# Side-chain replacements in a minibinder for a DUF4911 protein

The target is a DUF4911 domain-containing protein from Syntrophothermus, possibly a single domain of the full protein.

Target sequence: MAKRYRGDSRLARVEPNPSPGHTLKLRVSPDNVHFLMAIMEGYSHLAFPAQVNPKEGKIILHTTPPHRFDLQAIVNHLAFAVEVE

Starting design, an 88-residue minibinder: QLLRLPFRVLESRERKSDGRIYRRDVAEFRDLNTGRRFEGHVLMLSEDGKPVQAMVTLRDLSDPSKPPVSYWVDPADVESGEIRVREQ

Folding the sequences together gives this model.
């Protein structure tokens, strides 16, 4: 649950060196980073943001294999474009 | 495909950052046309005290196998308590 940048949020810790199935790397327009973060706060049971670069629109989410499919489906049905890298 | 969704807010949180206010409401929705029920979030961005942008995330409770879907909505509809979206 931890990340370096949270805006007004409080942090949770981040596991080192997660396996590929435990991360999801996202690219969005910088204008939509705030909305993406607000959405992800509503799905904290599926993932938490481990790294957020608002200026470049880059977000790394930490998840778990049982939740990854649901997380990716949410990301693919947002009202704005989200690129999964 | 047109959903008319009055909604009831169950929980609300606000965050303020750099003159912007982001509000996230957990809400329940019921389509006036079909009676289908949804749950989800209403997100509202306000700048200088004025609503400027809004989004809803909807999970269809009649088909829990479907993922939630997000839609841009009119901030005025959020303030009035009824959002309208064209499904998919």
């Amino acid at each position: 649950m931890a990340k370096r940048y949270r805006g007004d949020s409080r942090l949770a810790r981040v596991e080192p060196n997660p396996s590929p199935g435990h991360t999801l790397k996202l690219r969005v327009s910088p204008d939509n980073v705030h909305f993406l973060m607000a959405i992800m706060e509503g799905y904290s049971h599926l993932a938490f943001p481990a790294q957020v670069n608002p200026k470049e629109g880059k977000i790394i989410l930490h998840t778990t294999p049982p939740h990854r499919f649901d997380l990716q489906a949410i990301v693919n049905h947002l009202a704005f474009a989200v690129e999964v890298e | 495909q047109l959903l008319r969704l009055p909604f009831r807010v169950l929980e609300s949180r606000e965050r303020k950052s750099d003159g912007r206010i982001y509000r996230r409401d957990v809400a329940e929705f019921r389509d006036l046309n079909t009676g289908r029920r949804f749950e989800g979030h209403v997100l509202m961005l306000s700048e200088d005290g004025k609503p400027v942008q809004a989004m809803v995330t909807l999970r269809d409770l009649s088909d829990p196998s479907k993922p939630p879907v997000s839609y841009w909505v009119d901030p005025a509809d959020v303030e009035s308590g009824e959002i309208r979206v064209r499904e998919q």

The target's site includes a helical stretch from Asn32 to Gly42, the loop residue Tyr43, helical Ala73, Ile74 and His77, and a loop from Leu78 to Phe80. The binder meets it mostly with β-strands. All structures and binding effects here are computed predictions, not laboratory measurements.

## 1. Trp72→Val

Upon Trp72→Val, the complex is predicted to form less readily. The binder's Trp72, on strand 6, lies against the target's Phe35, Ala79 and Phe80 and hydrogen-bonds to the Ala79 backbone. The variant cannot be placed reliably, so its contacts are unknown. Valine probably covers too little of this aromatic patch, and its side chain cannot donate a hydrogen bond.

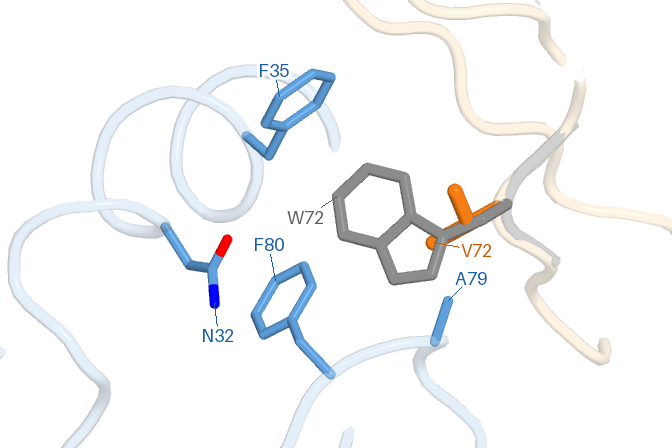
Trp72→Val laid onto the earlier pose near target Phe35, Ala79 and Phe80, with the old side chain gray, the new one orange and target residues blue. Only one of the repeated predictions is pictured each time, with dashes for its possible hydrogen bonds; some don't hold up in repeat predictions, and the text doesn't count them.

## 2. Met55→Tyr

As a result of Met55→Tyr, predicted affinity drops. The binder's Met55, on strand 5, nestles among the target's Phe35, Ile39, Ala79 and Phe80. With tyrosine, the binding arrangement becomes uncertain. A bulky, rigid ring may not fit where a flexible chain does.

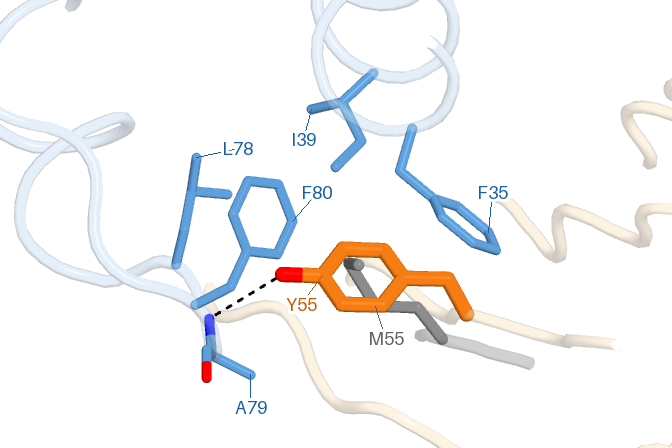
Met55→Tyr beside target Phe35, Ile39, Ala79 and Phe80.

## 3. Gln53→Asp

The computed outcome of Gln53→Asp is a loss of engagement. The binder's Gln53, also on strand 5, rests against the target's Phe35, while the variant has no dependable placement. Aspartate is shorter and negatively charged, which likely makes it a poor neighbour for an aromatic ring.

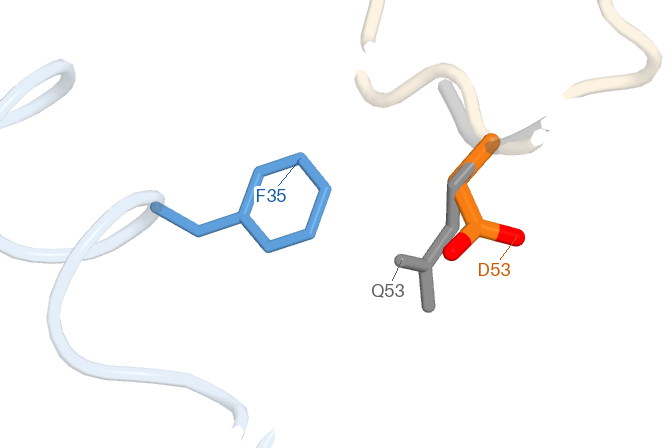
Gln53→Asp next to target Phe35.

## 4. Trp72→Ile

When you put Trp72→Ile into the binder, expected affinity falls. As with valine, no clear binding mode emerges. Isoleucine is hydrophobic too, so the target's Phe35, Ala79 and Phe80 seem to call for something more: the broad indole ring, its hydrogen bond, or both.

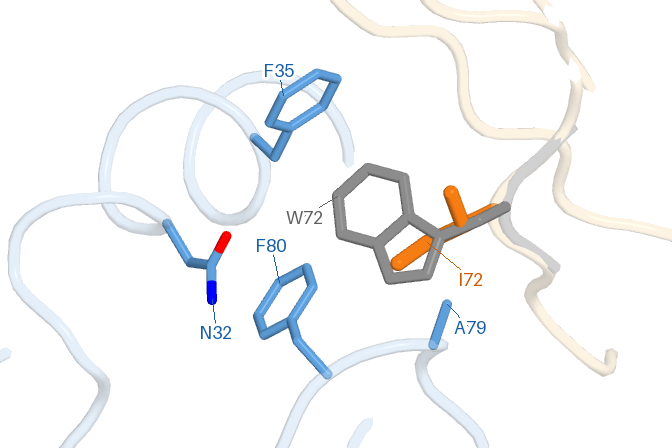
Trp72→Ile laid onto the earlier pose near target Phe35, Ala79 and Phe80.

## 5. His41→Asn/Pro68→Met

His41→Asn/Pro68→Met renders the binder less sticky in the prediction. The binder's His41, on strand 4, touches the target's Gly42 and Tyr43, and its loop residue Pro68 touches Tyr43 and Ile74. The variant's position on the target is unresolved. Losing the histidine ring or loosening the loop could each matter, and the pair cannot separate them.

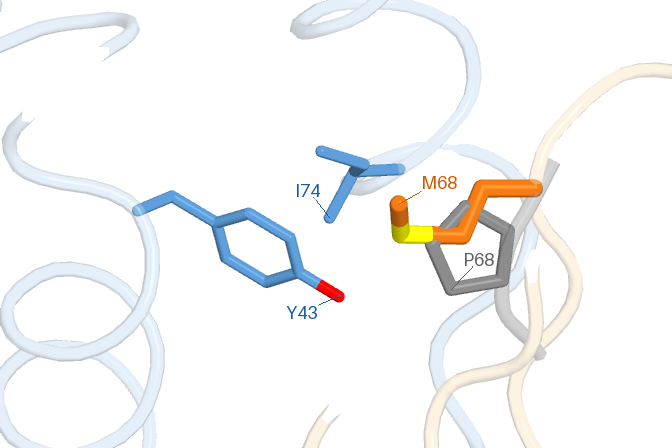
Pro68→Met near target Tyr43 and Ile74.

## 6. Leu43→Lys

Upon Leu43→Lys, the modelled complex forms far less readily. The binder's Leu43, on strand 4, sits against the target's Phe35, Ala38 and Ile39, a nonpolar helix face. No trustworthy arrangement is found with lysine. The likely cost is burying a charge with no partner to offset the water it gives up.

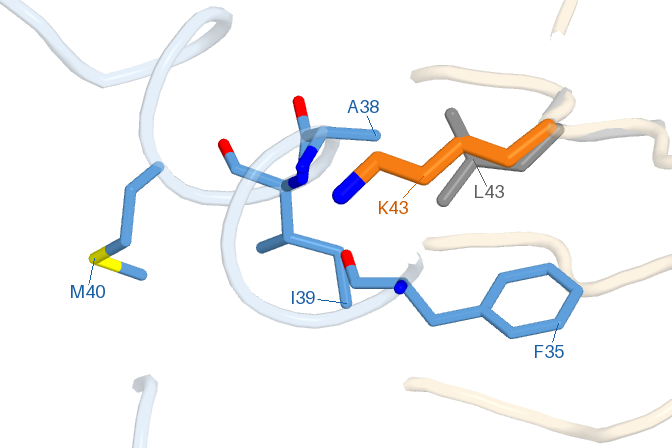
Leu43→Lys laid onto the earlier pose near target Phe35, Ala38 and Ile39.

## 7. Leu43→Gly/Ser70→Ile

As a result of Leu43→Gly/Ser70→Ile, computed affinity declines. Glycine removes the side chain that covers the target's helix face. The binder's Ser70, on strand 6, makes a backbone-to-backbone hydrogen bond with the target's His77 and lies against Leu78 and Ala79. The variant's docking is uncertain, and either a cavity at 43 or crowding at 70 could be responsible.

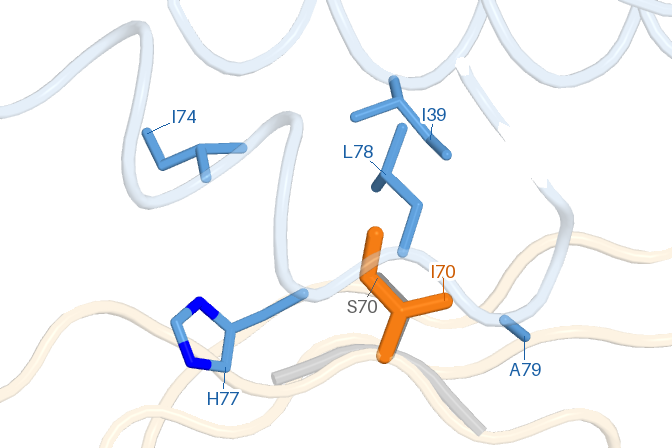
Ser70→Ile laid onto the earlier pose near target His77, Leu78 and Ala79.

## 8. Thr57→His

The predicted outcome of Thr57→His is a large improvement in engagement. The binder's Thr57, on strand 5, only grazes the target's Ile39 and Tyr43. Histidine settles against both and hydrogen-bonds to Tyr43, apparently filling an underused space with a ring that also satisfies a polar group.

Elsewhere, the binder's Arg13 gains a salt bridge with the target's Glu41, and its Arg24 now contacts Ala38 and hydrogen-bonds to that residue's backbone. His57 carries forward in the best design so far.

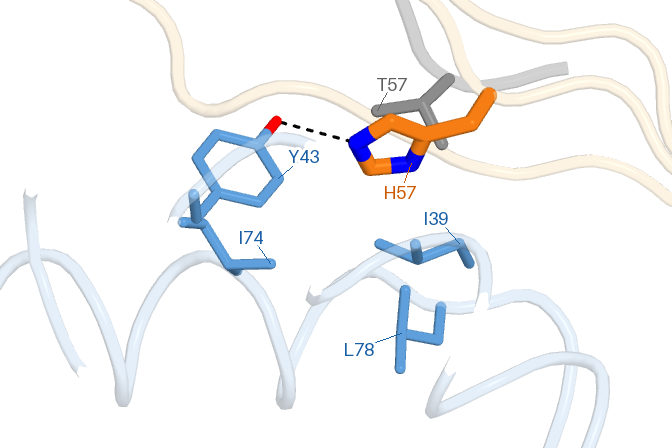
Thr57→His among target Ile39, Tyr43, Ile74 and Leu78.

## 9. Arg24→Lys/His41→Met

When you put Arg24→Lys/His41→Met into the binder, predicted affinity rises. On strand 2, Lys24 does what arginine does, touching the target's Ala38, hydrogen-bonding to its backbone and forming a salt bridge with Glu41. The binder's His41 by now only brushes the target's Gly42, whereas Met41 reaches Ile39.

That added nonpolar contact is a plausible reason, but neither replacement is tested alone. Both are kept, making this the best design so far.

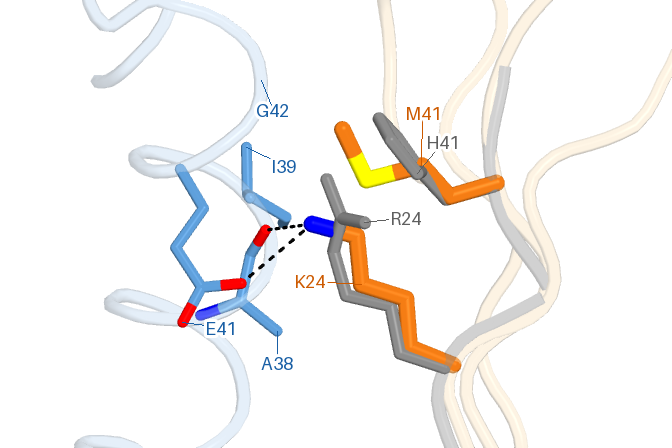
Arg24→Lys/His41→Met around target Ala38, Ile39, Glu41 and Gly42.

## 10. His57→Val

His57→Val leaves the binder less sticky, as modelled. Valine still touches the target's Ile39 but gives up both the contact and the hydrogen bond with Tyr43. Other contacts shift: the binder's Pro68 picks up Tyr43, for example, while its Met55 loses Phe35 and Ala79. Like threonine, valine is short and branched, suggesting that this position benefits from histidine's reach and polar ring. His57 stays.

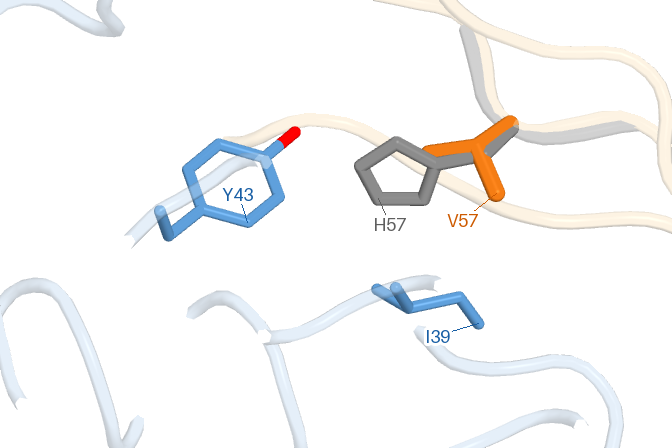
His57→Val near target Ile39 and Tyr43, with the old binder laid onto the new pose.

## 11. Ser70→Met

Upon Ser70→Met, the complex is expected to form much less readily. Methionine keeps the backbone hydrogen bond to the target's His77 and the contacts with Leu78 and Ala79, and adds Phe80. The binder's Met55 loses Ala79, but new contacts appear elsewhere, including a salt bridge from its Arg20 to the target's Asp31. These contacts do not explain so large a drop, though strain from a longer side chain is possible.

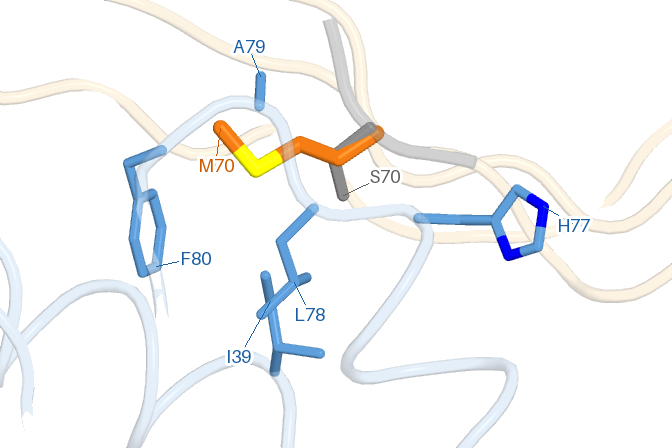
Ser70→Met beside target Ile39, His77, Leu78, Ala79 and Phe80.

## 12. Ser70→Ile

As a result of Ser70→Ile, now on its own, predicted affinity falls sharply. The binder no longer has a well-defined placement. Serine sits where the two backbones come close enough to hydrogen-bond, and a branched side chain may obstruct that approach to the target's His77.

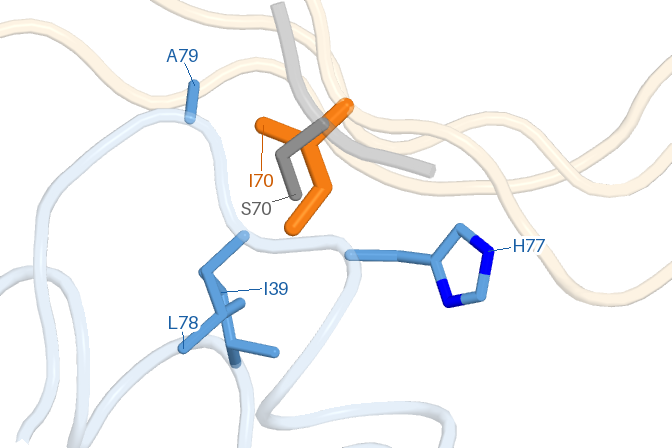
Ser70→Ile beside target Ile39, His77, Leu78 and Ala79.

## 13. Lys24→Arg/Met55→Ala

The computed outcome of Lys24→Arg/Met55→Ala is essentially no change in engagement. Arginine preserves lysine's interactions with the target's Ala38 and Glu41. Alanine makes no lasting target contact, giving up methionine's hold on Phe35, Ala79 and Phe80. Meanwhile, the binder's Trp72 gains the target's Asn32, and its Val69 loses His77.

Position 55 thus seems to tolerate shrinking better than the enlargement in variant 2, although the backgrounds differ and Arg24 could mask a cost. Neither replacement is kept.

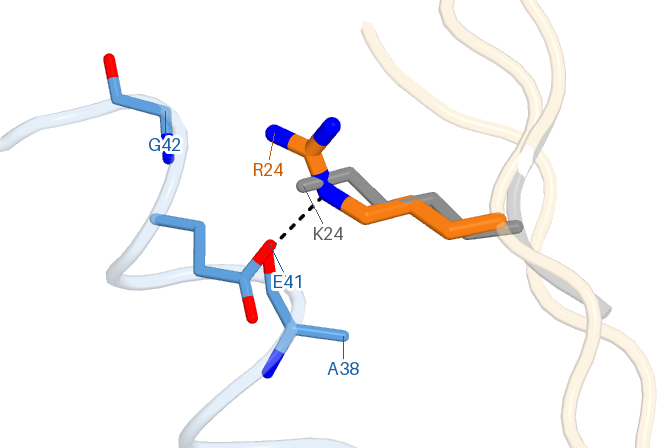
Lys24→Arg near target Ala38, Glu41 and Gly42.

## 14. Ser70→Arg

When you put Ser70→Arg into the binder, modelled affinity falls steeply. The prediction cannot settle on how this variant docks. Arginine, methionine and isoleucine differ in chemistry but are all larger than serine, which points to limited room beside the target's His77, Leu78 and Ala79.

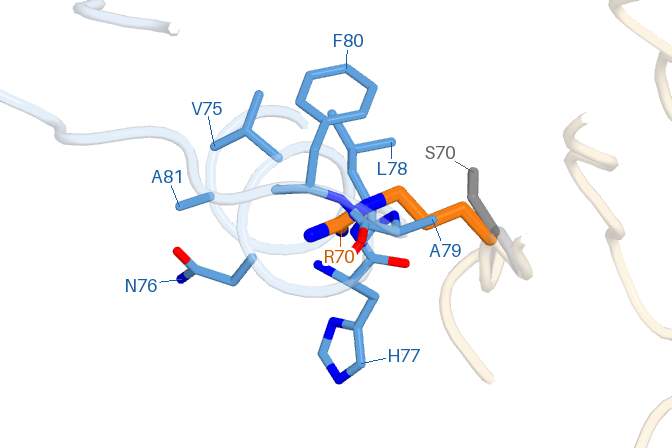
Ser70→Arg laid onto the earlier pose along target Val75 to Ala81.

## 15. Tyr22→Trp

Tyr22→Trp is predicted to make the binder about as sticky as before. The binder's Tyr22, on strand 2, leans on the target's His34, and tryptophan extends that contact to Phe35. Either ring seems adequate, with no evident benefit from the extra surface. Tyr22 stays.

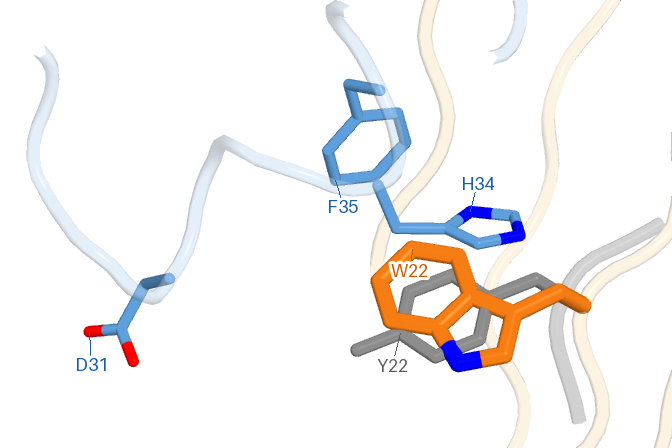
Tyr22→Trp near target Asp31, His34 and Phe35.

## 16. Leu43→Met/Pro68→Gln

Upon Leu43→Met/Pro68→Gln, the complex is computed to form less readily. The binder's Met43 touches the target's Phe35, Ala38 and Ile39, just as leucine does. Gln68 trades proline's contact with the target's Ile74 for one with Tyr43, and the neighbouring binder residue Pro67 loses Ala73. A looser loop may be the cause, but a poorer methionine fit cannot be excluded. Neither replacement is kept.

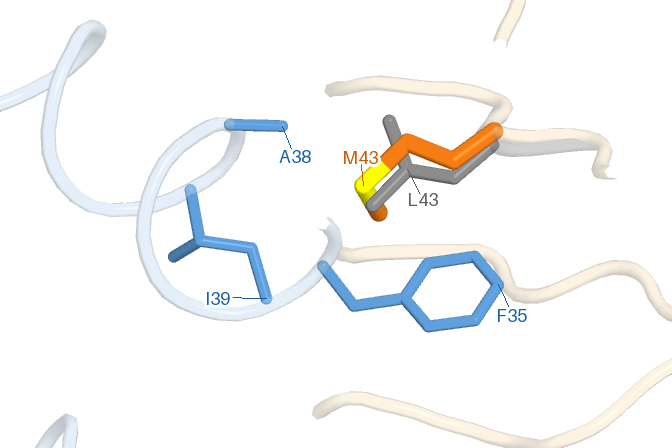
Leu43→Met against target Phe35, Ala38 and Ile39.

## What the target wants from a binder

The best design overall is variant 9, carrying Arg24→Lys/His41→Met/Thr57→His. Its predicted binding is far better than the starting design's, and its interface is modelled with confidence.

Final design: QLLRLPFRVLESRERKSDGRIYRKDVAEFRDLNTGRRFEGMVLMLSEDGKPVQAMVHLRDLSDPSKPPVSYWVDPADVESGEIRVREQ

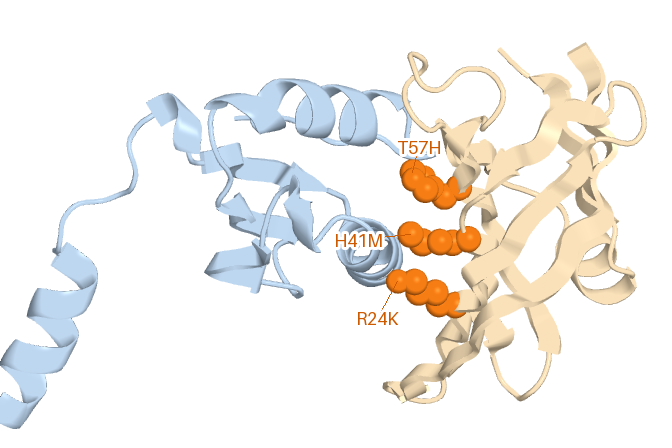
The final complex, with the target pale blue, the binder pale orange and the side chains that differ from the start as orange spheres.

The predictions favor nonpolar cover for the target's Phe35, Ala38, Ile39 and Phe80, supplied chiefly by the binder's Leu43 and Trp72, with Met41 and a seemingly less critical Met55 alongside. They favor histidine at binder position 57, where it both touches and hydrogen-bonds to the target's Tyr43. At 70 they favor a small serine, where the backbone pairs with the target's His77.

Around that core, the favored design meets the target's Glu41 with positive side chains at binder positions 13, 15 and 24. Either lysine or arginine appears workable at 24, as does tyrosine or tryptophan at 22.

The predictions disfavor bulk at binder position 70, lysine at 43, aspartate at 53, tyrosine at 55, and short branched residues at 57 or 72. Keeping Pro68 also looks prudent, though it is only ever replaced together with another residue.